Learning what an LprI N-terminal domain wants from a nanobody

The target is the Lysozyme inhibitor LprI N-terminal domain-containing protein from Ralstonia insidiosa, possibly one domain of a longer chain: MKEVWERNRLPTTTAQPAQQPSIDPWTAELARQADARIARQNAEAQTQQATIQRRSLNAGRCAELANDRNIITEWLRTAGSDADRARFRVLMQVNQSDLVRYGC
The binder is a nanobody, numbered sequentially along the chain rather than by an antibody scheme, and this is its starting sequence: QVQLVETGGGLVQAGGSLRLSCVASGGTSSIKTMGWFRQAPGKERDFVAGIILSVGITYYQDSVKGRFTISRDNAKNTVYLQMNSLKPEDTAVYYCKASRSVDIYIPSYSDVWGRGTLVTVSS

Computed backbone of the complex, before any changes:
């Protein structure tokens, strides 16, 4: 992943003000793509770190929700009627909503 | 904080019936299940019946199936245990439990218990 683009990475280096370099369109586009990739990577890292912090604060609740999901999954696997399966799907939807709410 | 109040216990002859009620109050929106456990003198507290409040699915200990019925009134935050065909073996303190987990059988630290109501079945 660090291959050619790392060597060709034109960071937002300040070009000399009196000389705006004649950058061909291909080189300018590559620089924009590299900047966009870095921005996405930073945003993803920040999101991941925020998720980890929220999980640490809610660890007890998240463990309960994970255990509940395992139980509901088994009920779905063994349900004997369509009515029970429908009810268990409702419980799974609530469980998923709670997992999102607590950052699990 | 969730609080549970049981009512309806008492003395009844074998073959008789009782109806227990458990009213939940406080922050009840997180409660997913309610149920009944019982403890006879010298014995451990055992599961009797449970209900998943949002979907109305019920579970029973084998020894009470066909005789006991758990039901709910979500508008009143109340769960009932109708006990029919009572036997002396049913004599116990009956406890209401509320849980924010779907795990009906295994109590957890976060579960809330009522004070209990005594049911005595005489022969």
């Amino acid at each position: 992943m660090k291959e050619v683009w790392e060597r060709n990475r034109l960071p937002t280096t300040t070009a000399q003000p009196a000389q705006q370099p004649s950058i061909d369109p291909w080189t300018a586009e590559l620089a924009r793509q590299a900047d966009a990739r870095i921005a996405r990577q930073n945003a993803e890292a920040q999101t991941q770190q925020a998720t980890i912090q929220r999980r640490s604060l809610n660890a007890g609740r998240c463990a309960e929700l994970a255990n509940d999901r395992n139980i509901i999954t088994e009920w779905l696997r063994t349900a004997g009627s369509d009515a029970d399966r429908a009810r268990f799907r409702v419980l799974m939807q609530v469980n998923q909503s709670d997992l999102v709410r607590y950052g699990c | 904080q969730v609080q549970l109040v049981e009512t309806g216990g008492g003395l009844v002859q074998a073959g008789g019936s009782l109806r227990l009620s458990c009213v939940a109050s406080g922050g009840t929106s997180s409660i997913k299940t309610m149920g009944w456990f019982r403890q006879a003198p010298g014995k451990e507290r055992d599961f009797v019946a449970g209900i998943i409040l949002s979907v109305g699915i019920t579970y029973y200990q084998d020894s009470v199936k066909g005789r006991f019925t758990i039901s709910r009134d979500n508008a009143k935050n109340t769960v009932y245990l109708q006990m029919n065909s009572l036997k002396p073996e049913d004599t116990a303190v009956y406890y209401c439990k509320a849980s924010r987990s779907v795990d009906i059988y295994i109590p957890s630290y976060s579960d809330v218990w009522g004070r209990g109501t005594l049911v005595t079945v005489s022969s």
Every structure and every binding effect described here is computed, not measured at the bench.

The first design pairs R100V with S101K in CDR3, the third binding loop. The predicted outcome is a large loss of affinity. In the parent sequence, R100 forms a salt bridge with the target's E64 and lies near the like-charged R61, while S101 hydrogen-bonds to the target's D68. V100 cannot replace the charge pairing with E64, which may explain part of the loss. The model gives no reliable position for either new side chain, and the two effects cannot be separated. The parent sequence stays.

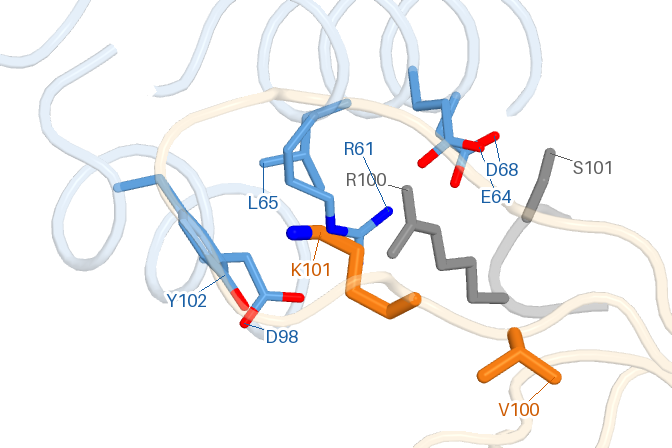
Binder mutations R100V and S101K, laid onto the earlier pose, near target residues R61, E64 and D68; old side chains are gray, new ones orange and target residues blue. Dashes in these pictures mark polar contacts in a single prediction; the text goes by what most predictions agree on, which may be fewer bonds.

Next come I57V in CDR2, the second loop, and V102L in CDR3. The predicted effect on affinity is detrimental. I57 rests against the target's R87 and F88, and V102 sits against D68, I71 and W75 of the target, with its backbone hydrogen-bonded to D68. V57 is smaller and may fill its site less well, but L102 could equally be responsible. Neither new contact is modelled with confidence, so neither mutation is kept.

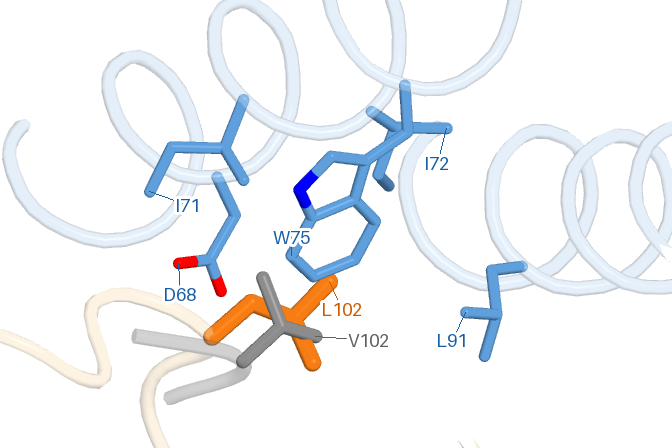
Binder mutation V102L beside target residues D68, I71, I72 and W75.

The third design carries S54E in CDR2 and D103Q in CDR3. If both go ahead, the parent sequence is predicted to remain the better binder. S54 only grazes the target's L91, whereas D103 lies against the target's I71. Q103 removes a negative charge and E54 adds one, but the new placements are uncertain, and the contacts don't show which change matters. The parent sequence is unchanged.

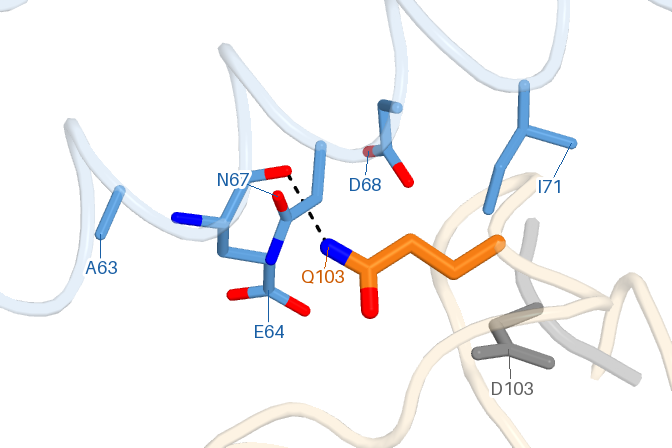
Binder mutation D103Q near target residues E64, D68 and I71.

I57E changes position 57 alone. Binding after this mutation is predicted to be worse than that of the parent sequence. I57 makes nonpolar contact with the target's R87 and F88. A glutamate might be expected to pair with the positive R87, yet any such gain doesn't appear to make up for losing a greasy side chain here. That is an inference, since E57 has no dependable modelled position. I57 stays.

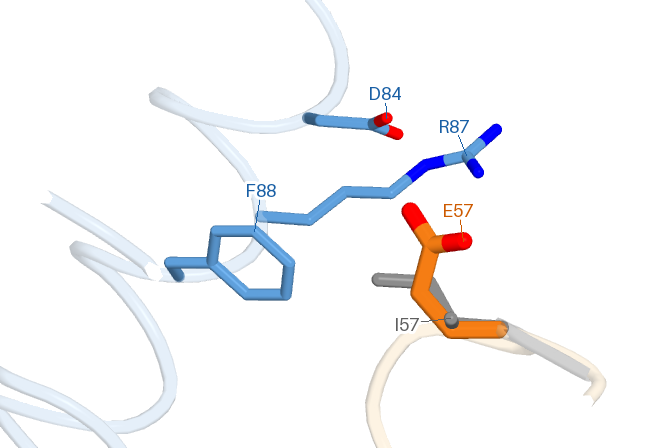
Binder mutation I57E, laid onto the earlier pose, beside target residues D84, R87 and F88.

I57V returns, this time with V102Y. Carrying both, the binder is predicted to form a weaker interaction with the target than the parent sequence does. V102 occupies a spot beside the target's D68, I71 and W75, and tyrosine is much bulkier, so it may fit poorly there. The shortened side chain at 57 may also contribute, and the model settles neither new position. Both mutations are dropped.

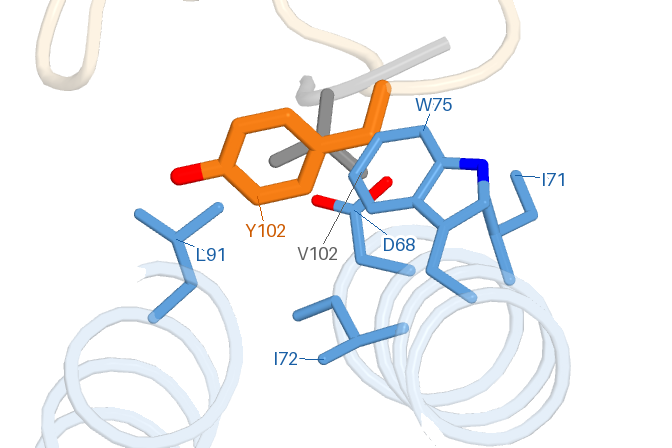
Binder mutation V102Y beside target residues D68, I71, I72 and W75.

S101D is a single mutation in CDR3. Swapped into the parent sequence, it is predicted to impair binding severely. S101 hydrogen-bonds to the target's D68. Aspartate places a negative charge near that negative residue, so repulsion is a likely reason, although the new pose is not resolved with confidence. The serine is retained.

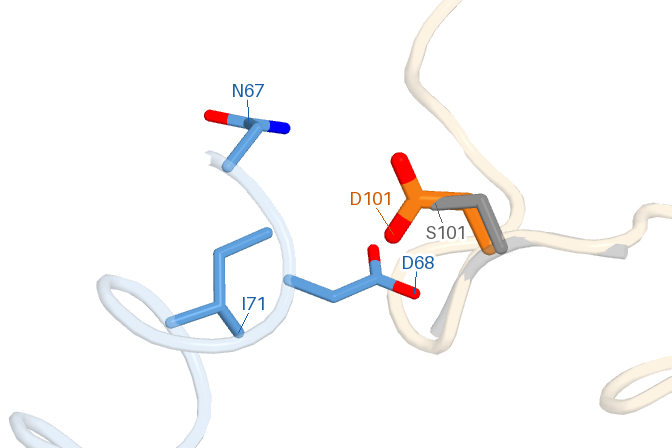
Binder mutation S101D, laid onto the earlier pose, near target residues N67, D68 and I71.

The next design combines S30R in CDR1, the first loop, with I52F in CDR2. The predicted outcome is a gain of affinity. S30 has no steady contact, while R30 forms a salt bridge with the target's E64, despite lying close to the like-charged R61. F52 keeps the contacts I52 made with the target's W75 and L91, now with an aromatic ring. The pose also shifts: I57 moves onto the target's V90 and L91, while K32 loses a salt bridge with D98. The gain therefore belongs to the pair, not to either mutation alone. Both are carried into the new parent sequence.

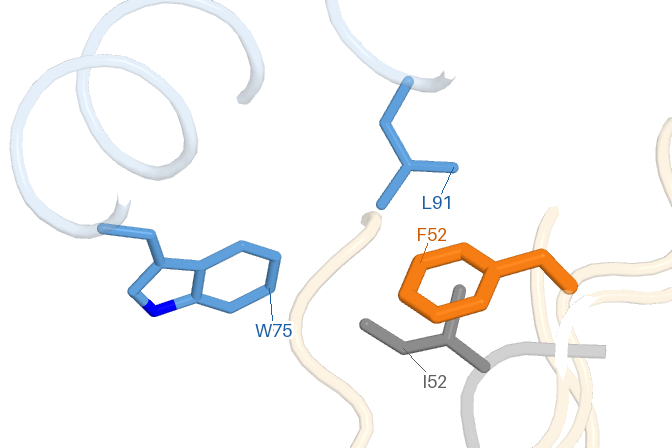
Binder mutation I52F beside target residues W75 and L91.

V55W and I57V are tried together in CDR2. Their predicted effect on affinity is strongly detrimental. In the new parent sequence, V55 only lightly touches the target's V90, L91 and V94, while I57 packs against V90 and L91. Tryptophan is far larger than valine and may crowd this surface, while V57 offers less bulk than I57. With no trustworthy position for either, the blame can't be divided. Neither is kept.

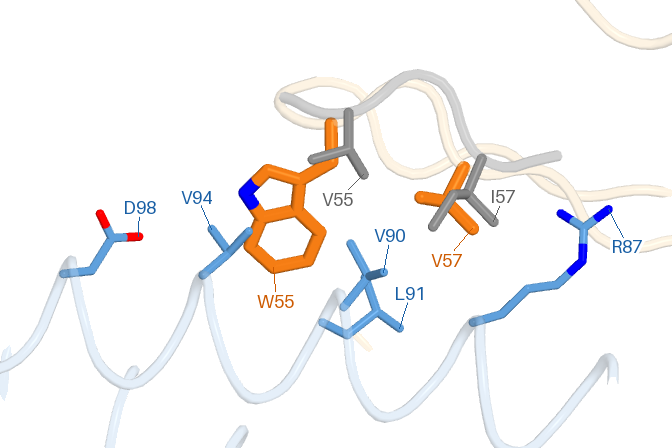
Binder mutations V55W and I57V near target residues R87, V90, L91 and V94.

R30Y is next, joined by V102L. If this design goes ahead, the parent sequence is predicted to be much the better binder. R30 has its salt bridge with the target's E64, which tyrosine, being uncharged, cannot reproduce. V102 lies against D68, I71, I72 and W75 of the target, and leucine alters the shape offered to them. Either change could contribute, and the model places neither reliably. The parent sequence still carries R30 and V102.

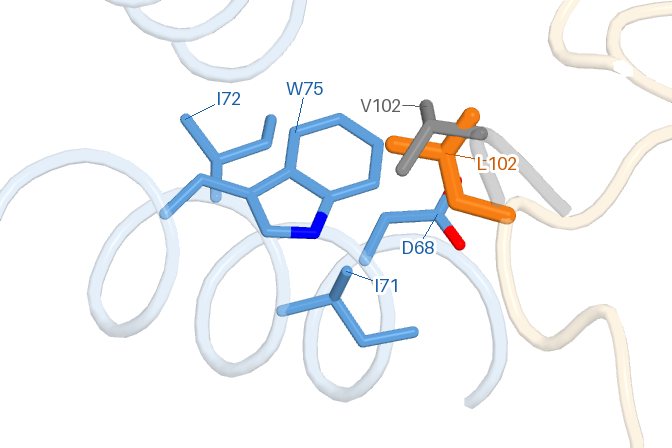
Binder mutation V102L beside target residues D68, I71, I72 and W75.

I57F changes CDR2 alone. Binding after this mutation is predicted to be far better than that of the parent sequence. I57 touches the target's V90 and L91; F57 keeps both and adds R87. The larger aromatic ring probably covers more of this mostly nonpolar patch. The pose shifts, and the binder's Y59 gives up its own contact with R87. F57 joins R30 and F52 in the parent sequence.

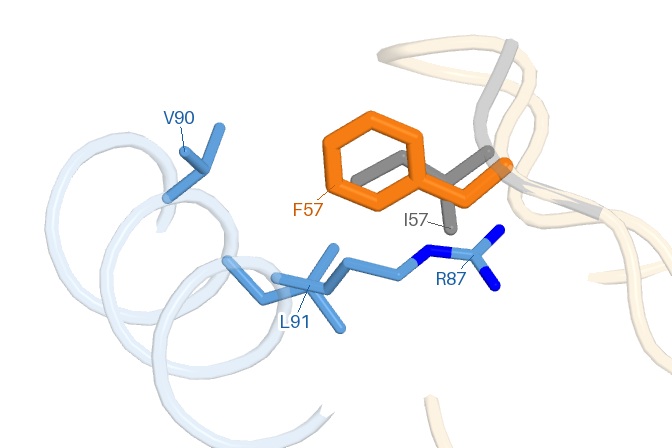
Binder mutation I57F beside target residues R87, V90 and L91.

F57W puts a still larger aromatic at the same position. Carrying it, the binder is predicted to form an interaction about as strong as that of the parent sequence. W57 lies against the same three target residues, R87, V90 and L91. Around it, Y59 gains hydrogen bonds to the target's D84 and R87, while R30 loses one to the backbone of G60 and T58's backbone loses one to R87. These exchanges may roughly cancel. F57 is kept.

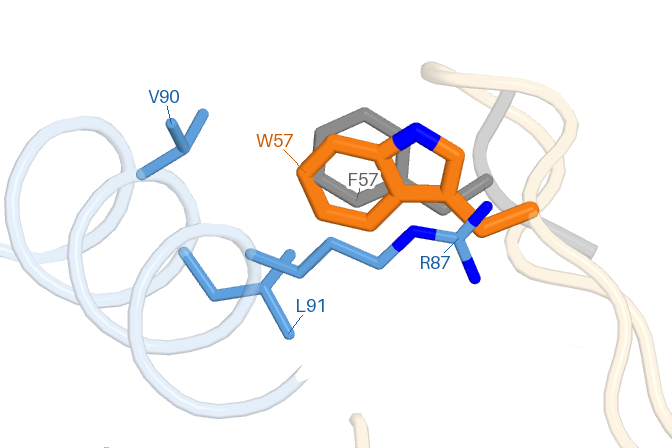
Binder mutation F57W beside target residues R87, V90 and L91.

R30P removes the arginine in CDR1. Swapped into the parent sequence, it is predicted to leave binding essentially unaltered. That is instructive, because R30 forms a salt bridge with the target's E64 and a hydrogen bond to the backbone of G60, and P30 has no steady contact at all. S101 does regain a hydrogen bond to the target's D68 as the pose shifts, which may compensate. R30's visible contacts thus seem to be worth less than they look. The parent sequence retains R30.

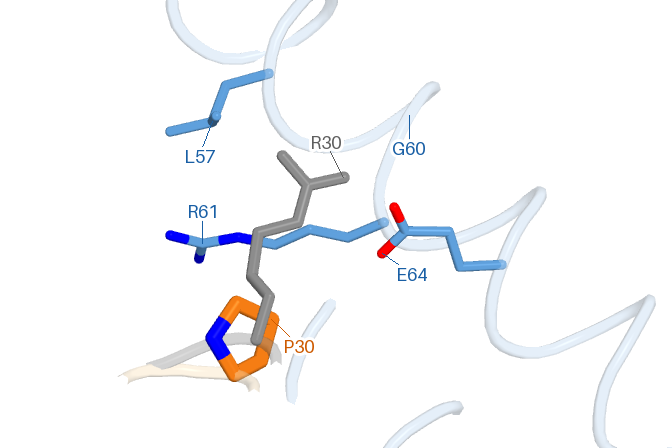
Binder mutation R30P near target residues G60, R61 and E64.

F57Y and R100M arrive together. The predicted outcome is a large loss of affinity. Y57 still touches the target's R87 but no longer V90 or L91. M100 lacks the charge that let R100 pair with the target's E64, and now only brushes D68. Lost nonpolar contact and a lost salt bridge both offer plausible reasons, but the pair hides their separate shares. Neither mutation is kept.

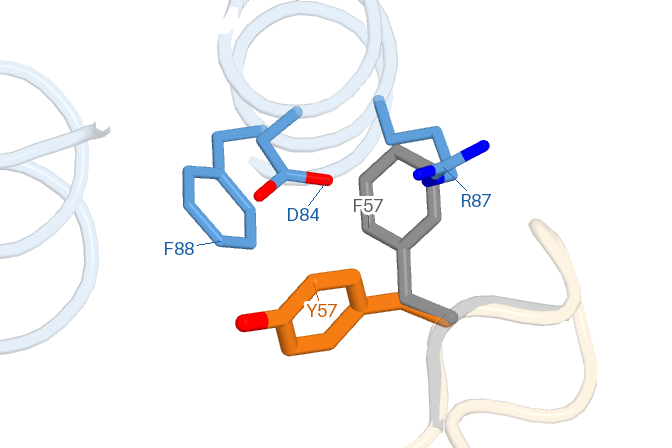
Binder mutation F57Y, with the old binder laid onto the new pose, near target residues D84, R87 and F88.

The next design holds S54V and F57L, both in CDR2. The predicted effect on affinity is strongly detrimental. L57 touches the same target residues as F57, namely R87, V90 and L91, but has no aromatic ring. S54 barely meets the target's V94, and V54 has no steady contact. R30 and R100 also lose some of their contacts as the pose shifts, so the cause remains shared. The parent sequence keeps S54 and F57.

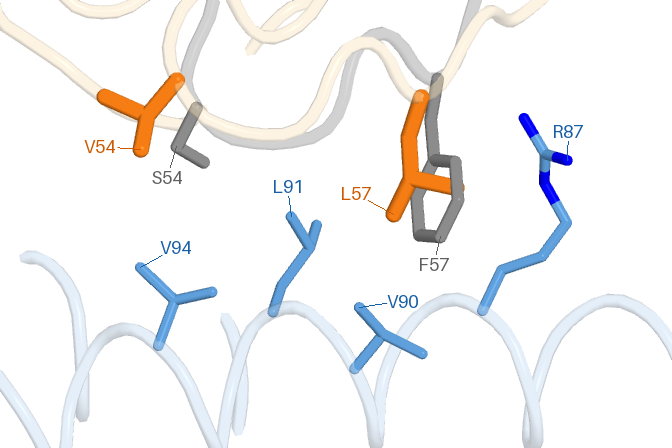
Binder mutations S54V and F57L near target residues R87, V90, L91 and V94.

I31T and T33V sit in CDR1. If they go ahead, the parent sequence is predicted to be outperformed. Neither residue has a steady contact with the target before or after, so direct contacts don't explain the gain. The pose shifts, and an indirect effect on the loop is possible but unproven. Both mutations enter the parent sequence, and their separate contributions are unknown.

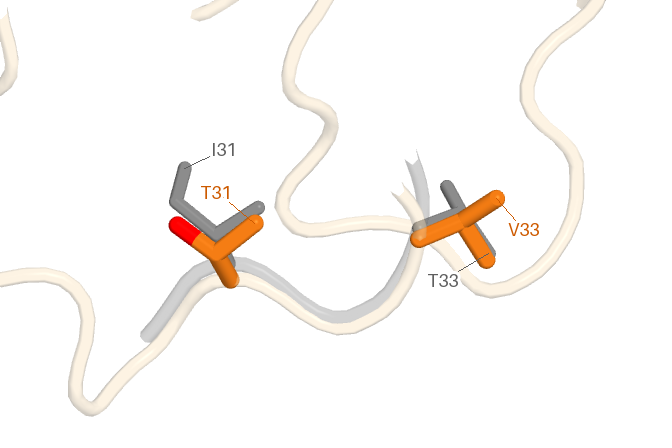
Binder mutations I31T and T33V, with no target residue close enough to be drawn.

V102N changes CDR3's central valine by itself. Binding after this mutation is predicted to be far worse than that of the parent sequence. V102 lies against the target's D68, I71, I72 and W75, and its backbone hydrogen-bonds to D68. Asparagine is polar, so it probably suits the nonpolar part of this site poorly, though its modelled position is uncertain. V102 stays.

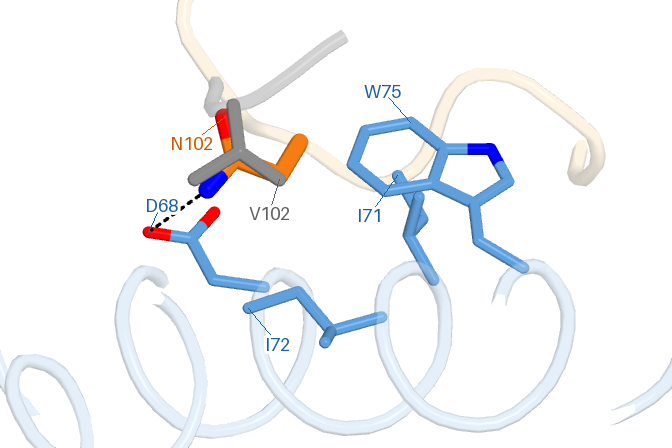
Binder mutation V102N beside target residues D68, I71, I72 and W75.

F57L is now tried without a partner. Carrying it, the binder is predicted to form a weaker interaction with the target than the parent sequence does. L57 contacts the same R87, V90 and L91 of the target, so a list of neighbors misses the difference. The loss of the flat aromatic ring is the likely reason. F57 remains.

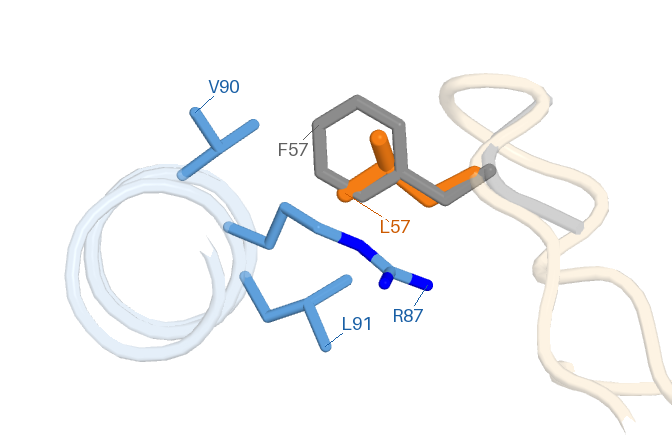
Binder mutation F57L beside target residues R87, V90 and L91.

S101G strips the side chain from position 101. Swapped into the parent sequence, it is predicted to impair binding greatly. S101 only lightly touches the target's D68 and I71 here, so lost contact alone seems a thin explanation. Glycine also makes a loop more flexible, which may matter, but the new pose is not dependable. The serine stays.

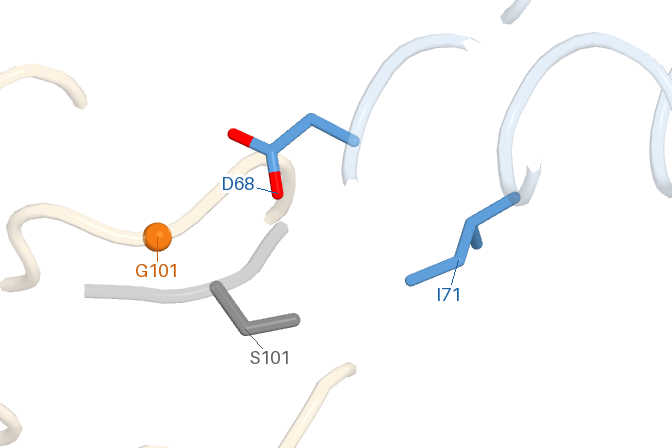
Binder mutation S101G near target residues D68 and I71.

I106R and S110N, both in CDR3, form the next design. The predicted outcome is no real change in affinity. R106 still lies against the target's I71, as I106 does, probably through the nonpolar stretch of its long side chain. S110 has no steady contact, and N110 only grazes the target's E64. The parent sequence is left as it is.

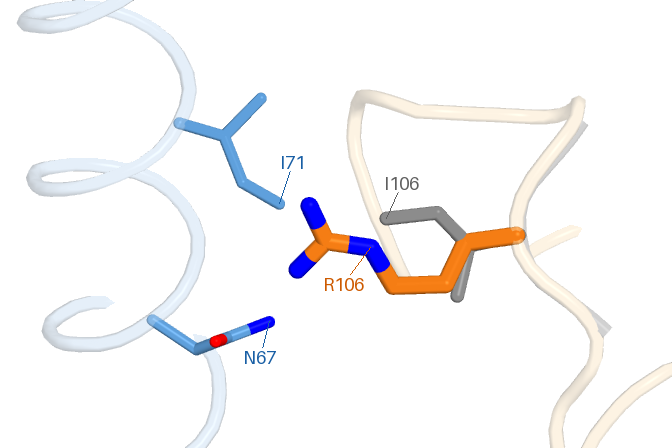
Binder mutation I106R near target residues N67 and I71.

That was the last design. The best overall is the parent sequence carrying S30R, I31T, T33V, I52F and I57F, predicted to bind far better than the starting nanobody: QVQLVETGGGLVQAGGSLRLSCVASGGTSRTKVMGWFRQAPGKERDFVAGIFLSVGFTYYQDSVKGRFTISRDNAKNTVYLQMNSLKPEDTAVYYCKASRSVDIYIPSYSDVWGRGTLVTVSS

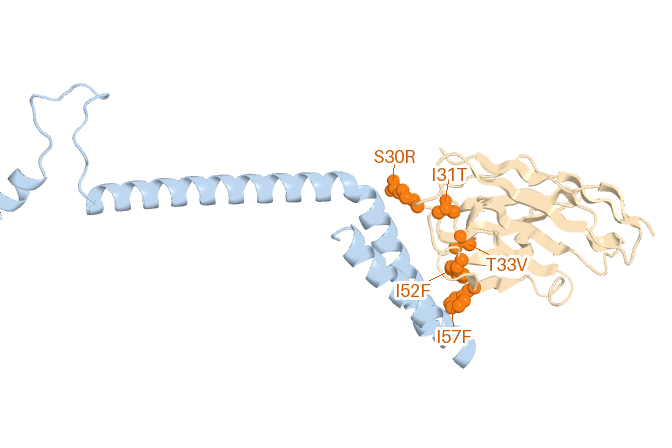
The whole final complex, with the target in pale blue, the binder in pale orange and the side chains that differ from the start as orange spheres.

What does this target want from a binder? The predictions favor an aromatic side chain at position 57, against the target's R87, V90 and L91. Phenylalanine and tryptophan do about equally well there, while leucine and glutamate do worse on their own; valine and tyrosine appear only in losing pairs. At 102, they favor keeping valine against D68, I71, I72 and W75: asparagine fails alone, and leucine and tyrosine fail in company. At 101, serine is best left alone, since aspartate and glycine each cost much predicted affinity. R100 is worth keeping for its salt bridge with E64, though its replacements were never tested singly. F52, against W75 and L91, belongs to a winning pair, so its own value is unproven. R30 looks optional once F57 is present, and position 106 seems tolerant. The main things to avoid are a negative charge near D68, polar groups facing the I71, I72 and W75 patch, and the assumption that a longer list of contacts always means a stronger predicted affinity.